A helical minibinder against NusG, one step at a time

The binder covered a largely hydrophobic surface of the transcription termination/antitermination protein NusG, made of strands, the loops beside them and part of a helix. Aromatic side chains lay there among backbone groups available for hydrogen bonding. All structures and effects on binding described here were computed, and none was measured.

Target sequence: MSEEINKPEEMNTNTSAESKWYVVHTYSGYENKVKANIEKTVENRGMQHLIHEVSVPLQDVVEIKDGQKKTVQRKVFPGYVLLKMIMTDETWYIVRNTRGVTSFVGPGSKPVPLTDAEVYAMGIGGEVENLNVELGDSVRVASGPFANSVGVIQEINTNKRTVVVSLSIFGRETPVELDFAQIDKI

Starting binder: RYQLLFERLIPWGAEEMPMAKRRLARARAAPDAGSEANRDLIAELERYIPSSQKALADMKEMYRILQ

Predicted starting complex, target first:
């Protein structure tokens, strides 16, 4: 909350046909409840085409307690939930009114999507959902110095989470190693 | 991996905290502090502020760990 009142009815002046990642703020400890409630609403209303993913990112963290290493999972962004969704008046309203959601993150209550750089760095858009690729698949490079180039997957390394894609660079087919997050299946 | 979003969210949460505290102080001091609407606002802010303080502190620690 801010000294300027968040005014939900002022928020949705921008709709998009394109799915983007947004951040909502929740009460601390409500992140999984908010995720579950949004997912249930999506199922009950058949809105999978508008709200595509709800994410509460977790990270393994090593703690040393009483001289022993212990690996625990912690929320990366406590008090926040990430949503991949098409922003419309309907989707905005449903998310904003979910119990435990306090606001969308953004100046003046306006939802601001994650930038391409933020999404790429986290790998959430390319790594988790959509990288069901096989050798010989065509992909487009989504970011980096070869952005918008198209090529064919020659190798997949699941341990490194990389692919080798044959790109045409200066008229020569060149194998380039790319992270899963740097490619989009065509 | 998460650095850019930490760098957006940590300042956002830190700016929201003093604003929420000032709003709570104003609501408690208002002539209509006992009204139903003002009591609801006070209760919401009293729940929001410690939750947000904890979330911000935990996020700052996670940011340090992942550096």
């Amino acid at each position: 909350m801010s000294e300027e009142i968040n005014k939900p009815e002022e928020m949705n002046t921008n709709t998009s046909a394109e799915s983007k990642w947004y951040v909502v703020h929740t009460y601390s400890g409500y992140e999984n409840k908010v995720k579950a409630n949004i997912e249930k609403t999506v199922e009950n209303r058949g809105m999978q085409h508008l709200i595509h993913e709800v994410s509460v990112p977790l990270q393994d963290v090593v703690e040393i307690k009483d001289g022993q290493k212990k690996t625990v999972q912690r929320k990366v962004f406590p008090g926040y939930v990430l949503l991949k969704m098409i922003m419309t008046d309907e989707t905005w309203y449903i998310v904003r009114n979910t119990r435990g959601v306090t606001s969308f993150v953004g100046p003046g209550s306006k939802p601001v999507p994650l930038t391409d750089a933020e999404v790429y760095a986290m790998g959430i858009g390319g790594e988790v959902e959509n990288l069901n690729v096989e050798l010989g698949d065509s992909v487009r490079v989504a970011s980096g110095p070869f952005a918008n180039s198209v090529g064919v997957i020659q190798e997949i390394n699941t341990n490194k989470r990389t692919v080798v894609v044959s790109l045409s660079i200066f008229g020569r087919e060149t194998p380039v190693e790319l992270d899963f997050a740097q490619i989009d299946k065509i | 991996r998460y650095q850019l979003l930490f760098e957006r969210l940590i300042p956002w949460g830190a700016e929201e905290m003093p604003m929420a505290k000032r709003r709570l102080a104003r609501a408690r001091a208002a002539p209509d502090a006992g009204s139903e609407a003002n009591r609801d606002l006070i209760a919401e802010l009293e729940r929001y502020i410690p939750s947000s303080q904890k979330a911000l502190a935990d996020m700052k620690e996670m940011y340090r760990i992942l550096q």

In the starting model, the binder's first helix laid Y2, L5, F6, L9 and W12 across a patch that included target F77, Y80, V105, L114 and M122. Its second helix ran from target Y27, past P78, to V61. Each step below was made on the running best, initially this design, and compared with it.

The first step swapped M to N at position 59, and the modelled interface improved greatly. Methionine, on the second helix, had rested against target F77, P78 and Y80. Asparagine still touched both aromatic residues and formed a hydrogen bond to the backbone of P78, while binder W12 reached target G106. A short amide probably suited this spot because it could satisfy a backbone group that methionine could only cover. This variant became the running best.

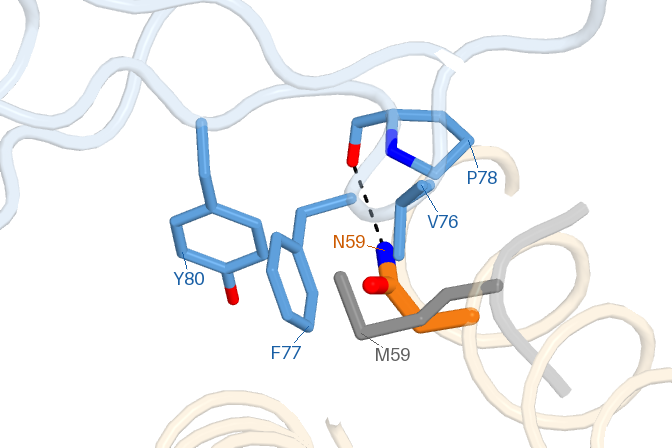
M to N at position 59, with the old side chain in gray, the new one in orange and target V76, F77, P78 and Y80 in blue. The close-ups each come from a single predicted structure, whose polar contacts are dashed; the text follows the consensus of the predictions, so the two can differ.

Swapping S to D at position 51 and A to T at position 55 left the modelled interface about the same. Aspartate preserved serine's hydrogen bond to the backbone of target S28. Threonine, a turn further along the second helix, reached target Y80, whereas alanine had only grazed the surface. The added contact brought no net benefit, and the pair was not kept.

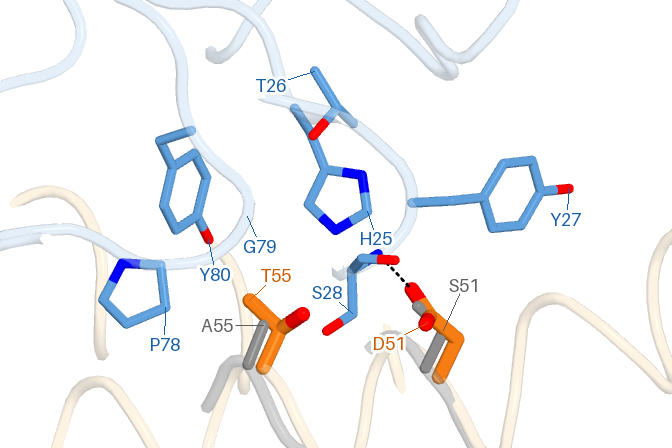
S to D at position 51 and A to T at position 55, near target Y27, S28, P78 and Y80.

With Y to N at position 48 and S to M at position 51, the modelled interface deteriorated sharply. The tyrosine ring had covered target H25 and T102, but asparagine touched Y27 instead. Methionine stayed against target Y27 without serine's hydrogen bond to S28. Either loss could have mattered, and the paired swaps did not separate them. Both were dropped.

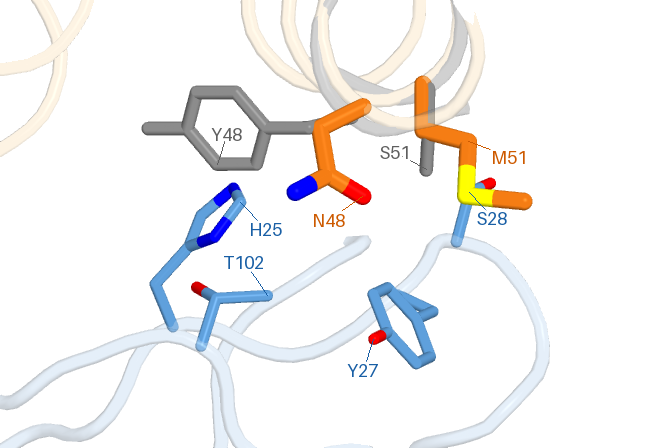
Y to N at position 48 and S to M at position 51, with target H25, Y27, S28 and T102.

The next step swapped Y to K at position 2, and the modelled interface held steady. Tyrosine, at the start of the first helix, had lain against target V76, F77 and M122, while lysine merely brushed A121. Binder R1 also lost contacts with target M122. This end of the helix apparently contributed less than its contacts suggested. The running best retained tyrosine.

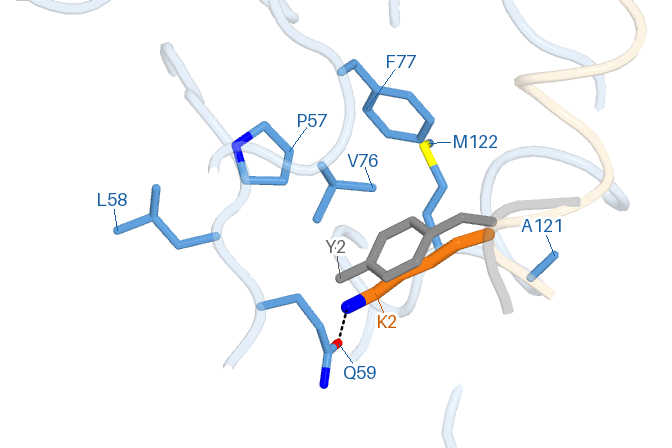
Y to K at position 2, beside target V76, F77, A121 and M122.

After F to Y at position 6, the modelled interface was essentially unchanged. The ring remained on target V76 and F77, and tyrosine added a hydrogen bond to the V76 backbone, while binder M62 lost touch with that residue. A new hydrogen bond has to repay the cost of separating its partners from water, and this one may only have broken even. Phenylalanine stayed.

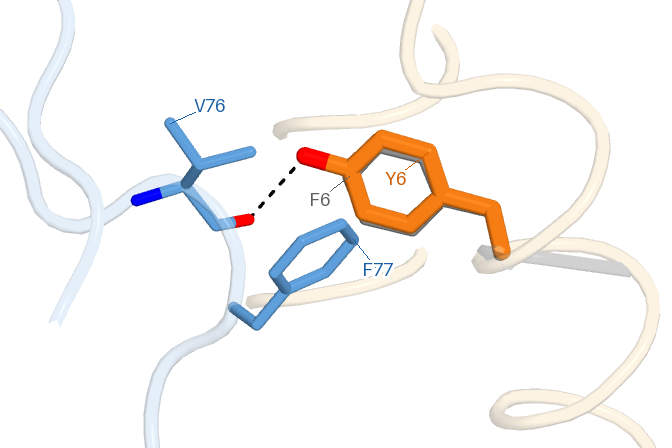
F to Y at position 6, next to target V76 and F77.

Two swaps together, R to K at position 1 and L to M at position 5, made little difference to the modelled interface. Lysine still touched target M122 but lacked arginine's hydrogen bonds to its backbone. Methionine occupied leucine's hydrophobic site among target F77, L82, L114 and M122, though it no longer met V23. Each swap preserved the general character of its side chain, which may explain the tolerance. Neither was carried forward.

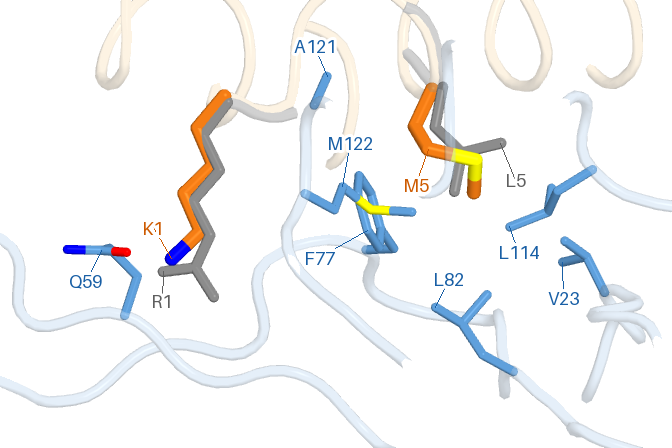
R to K at position 1 and L to M at position 5, with target F77, L82, L114 and M122.

When L went to K at position 9, the modelled interface deteriorated. Leucine, in the middle of the first helix, had sat among target F77, Y80 and V105. Lysine lay toward target V112 and L114 and formed a salt bridge with E118, and binder W12 came away from target H25 and Y80. The new charge pair seemingly could not make up for vacating a hydrophobic patch, so leucine remained.

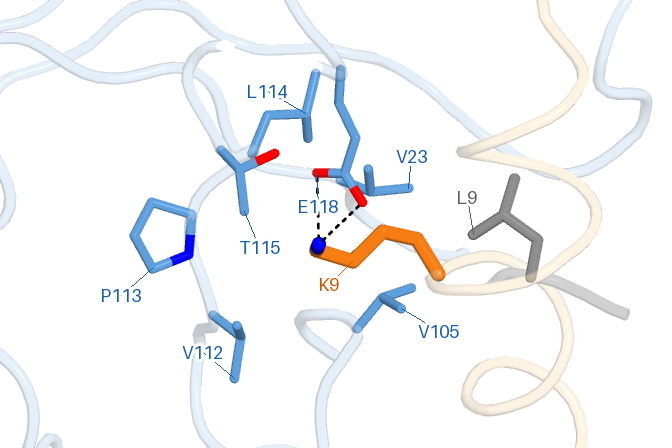
L to K at position 9, among target V105, V112, L114 and E118.

Swapping D to I at position 58 made the modelled interface deteriorate greatly. Both side chains touched target P78, but along the second helix N59 lost target F77, and M62 lost target V76 and P78. A branched hydrophobic residue may have changed how the helix sat on this loop, although the contacts did not fully explain so large an effect. Aspartate was retained.

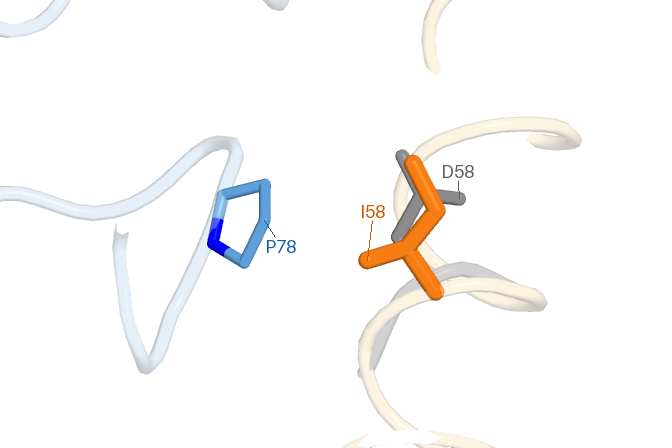
D to I at position 58, beside target P78.

The following step swapped N to G at position 59, and the modelled interface deteriorated. With no side chain, glycine hardly reached target P78, giving up the hydrogen bond to its backbone along with the contacts with F77 and Y80. This supported the inference that the amide was useful in itself, though glycine's tendency to loosen helices may also have contributed. Asparagine stayed.

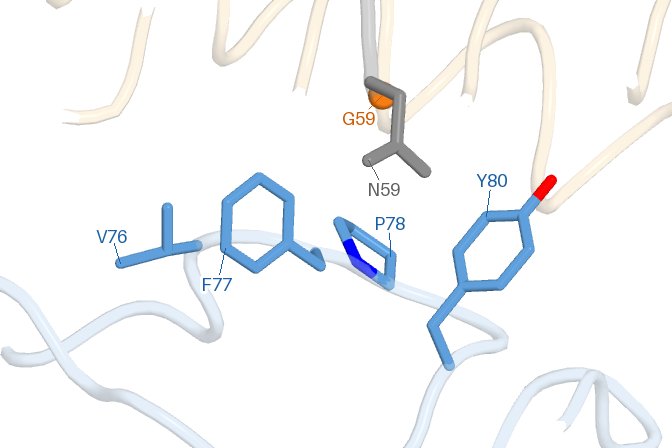
N to G at position 59, with target V76, F77, P78 and Y80.

With G to L at position 13 and A to I at position 55, the modelled interface improved. Both original residues had scarcely touched the target. Leucine now reached target H25 from the first helix, while isoleucine on the second fitted against H25, S28, P78, G79 and Y80. The larger hydrophobic side chains probably filled spare room, but neither could be credited alone. Both joined N59 in the running best.

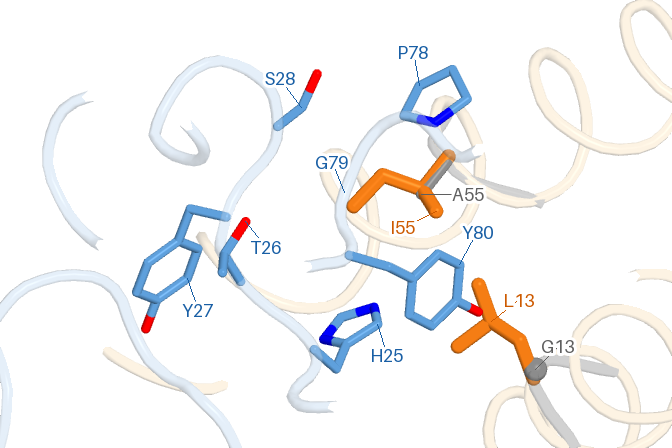
G to L at position 13 and A to I at position 55, near target H25, S28, P78, G79 and Y80.

Next came K to L at position 54 and N to F at position 59, and the modelled interface deteriorated severely. The binder shifted on the target. Leucine met target H25, where lysine had only skimmed S28, and phenylalanine lay against target F77, Y80 and V105 without the hydrogen bond to P78. Binder F6 lost target V76, and binder L9 lost target F77. The bulky ring may have forced the move, though the swap at position 54 could have shared responsibility. Both were discarded.

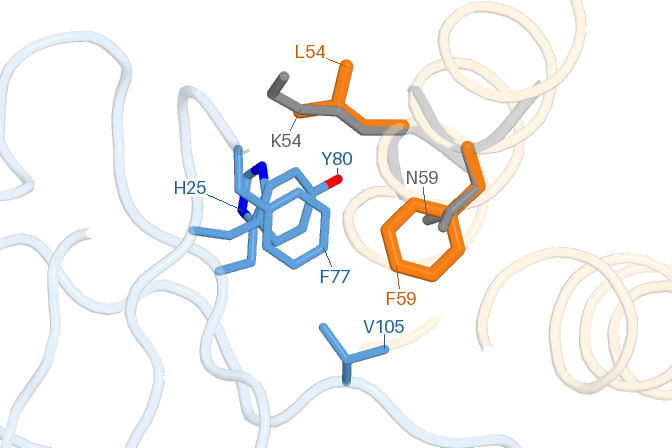
K to L at position 54 and N to F at position 59, with the old binder laid onto the new pose beside target H25, F77, Y80 and V105.

On swapping L to F at position 5, the modelled interface deteriorated. Phenylalanine touched target V23, F77, L114 and M122, just as leucine had. However, binder L4 lost target A117 and E118, and binder R8 lost target L114, while new hydrogen bonds appeared elsewhere, including one from binder Y2 to target Q59. Since flexible methionine had been tolerated here, the rigid ring was perhaps too bulky to fit without displacing the helix. Leucine was kept.

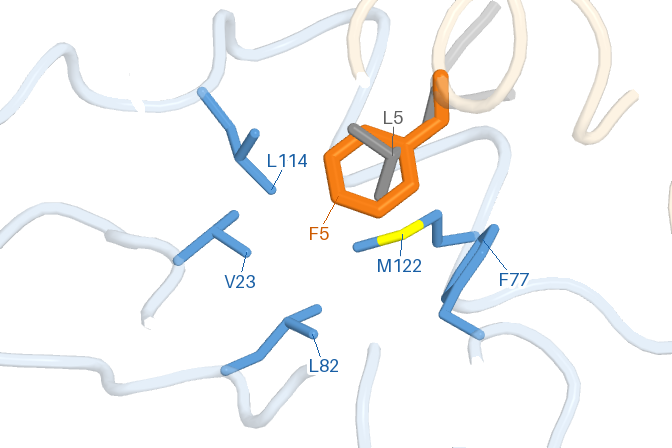
L to F at position 5, among target V23, F77, L82, L114 and M122.

Changing E to M at position 44 left the modelled interface much as it was. In the running best, this second-helix glutamate made only glancing contact with target Y27. Methionine instead touched N6, near the start of the target chain. The position seemed too peripheral for its charge to matter much, and the swap was not adopted.

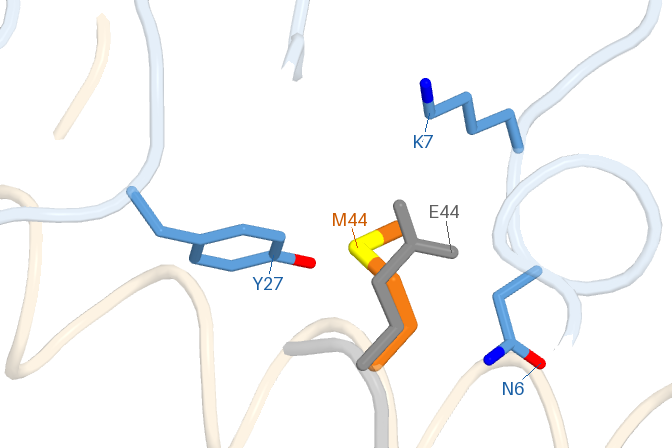
E to M at position 44, with target N6, K7 and Y27.

After L to H at position 4, the modelled interface stayed level. Leucine had leaned on A117 and E118 in a target helix, whereas histidine only just reached E118. That packing, at the edge of the site, was probably worth little. The running best kept leucine.

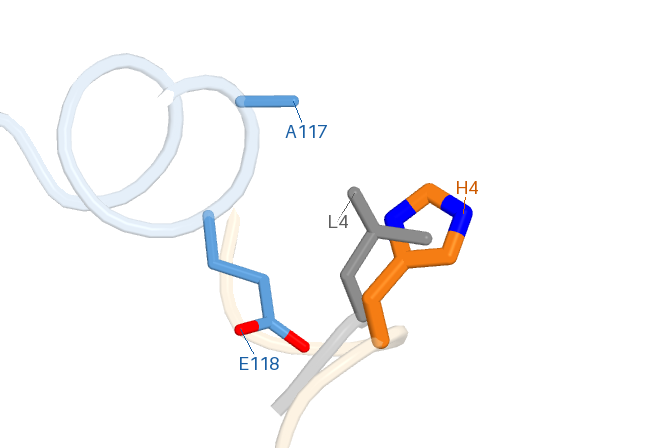
L to H at position 4, beside target A117 and E118.

The swap of F to Q at position 6 had no appreciable effect on the modelled interface. Glutamine maintained contact with target F77 but not V76, and binder R8 lost both its hydrogen bond to the target P113 backbone and its contact with L114. Together with the earlier tyrosine variant, this suggested a permissive position that did not require a ring. Glutamine was not carried forward.

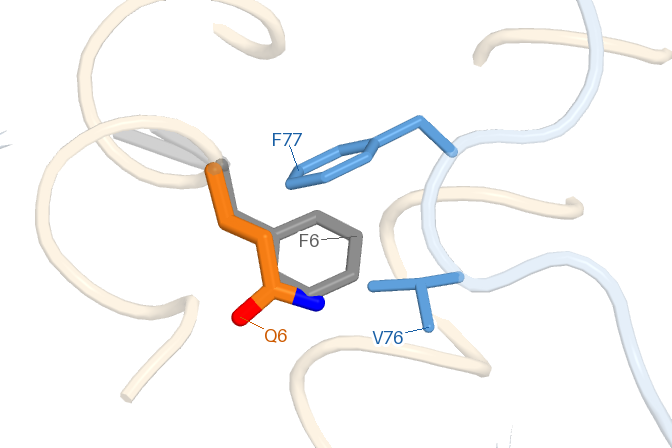
F to Q at position 6, next to target V76 and F77.

With Y to F at position 2 and L to I at position 5, the modelled interface again held steady. Phenylalanine matched tyrosine's contacts with target V76, F77 and M122 despite lacking the hydroxyl. Isoleucine remained against target F77, L114 and M122, trading V23 for E118. Similar size and hydrophobicity probably made these swaps easy to accommodate, and the running best stood.

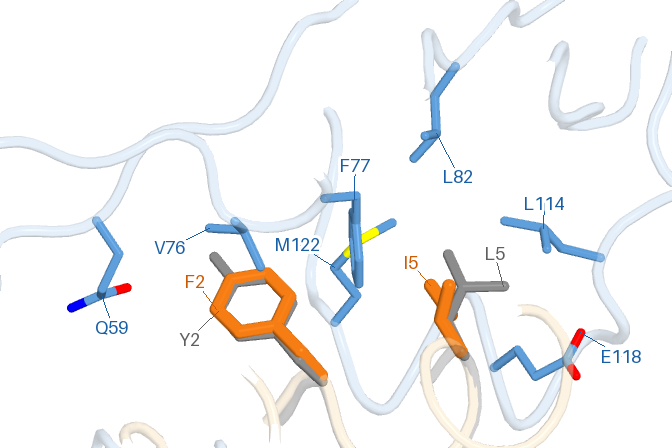
Y to F at position 2 and L to I at position 5, with target V76, F77, L114, E118 and M122.

The best design overall carried M to N at position 59, G to L at position 13 and A to I at position 55. Its modelled interface was greatly improved over the start and was predicted with confidence.

Best design: RYQLLFERLIPWLAEEMPMAKRRLARARAAPDAGSEANRDLIAELERYIPSSQKILADNKEMYRILQ

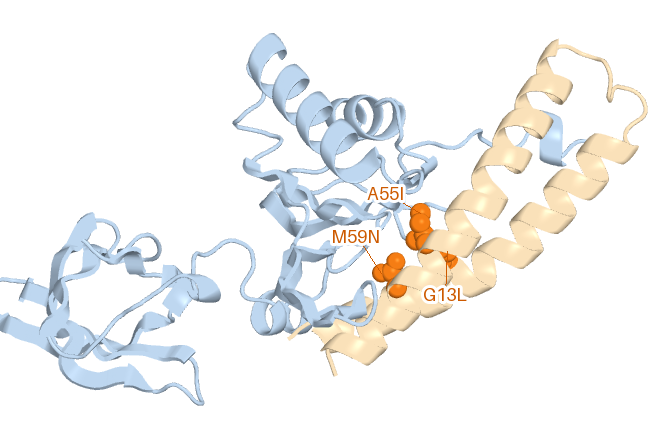
The whole final complex, with the target in pale blue, the binder in pale orange and the changed side chains L13, I55 and N59 as orange spheres.

For this face of NusG, the predictions favored hydrophobic packing combined with a well-placed polar contact to the target backbone. The clearest preference was for asparagine at binder position 59, hydrogen bonded to target P78, over methionine or glycine. Beside it, aspartate at position 58 fared far better than isoleucine. On the first helix, the models favored leucine over lysine at position 9, against target F77, Y80 and V105, and a medium-sized hydrophobic side chain over phenylalanine at position 5.

As pairs, binder L13 and I55 were favored around target H25, and binder Y48 and S51 appeared worth preserving for their ring packing and backbone hydrogen bond. Positions 1, 2, 4, 6 and 44 tolerated the swaps tried. The predictions argued against putting charge into the central hydrophobic patch, adding bulky rings where smaller residues already fitted, and making the polar positions beside target P78 hydrophobic.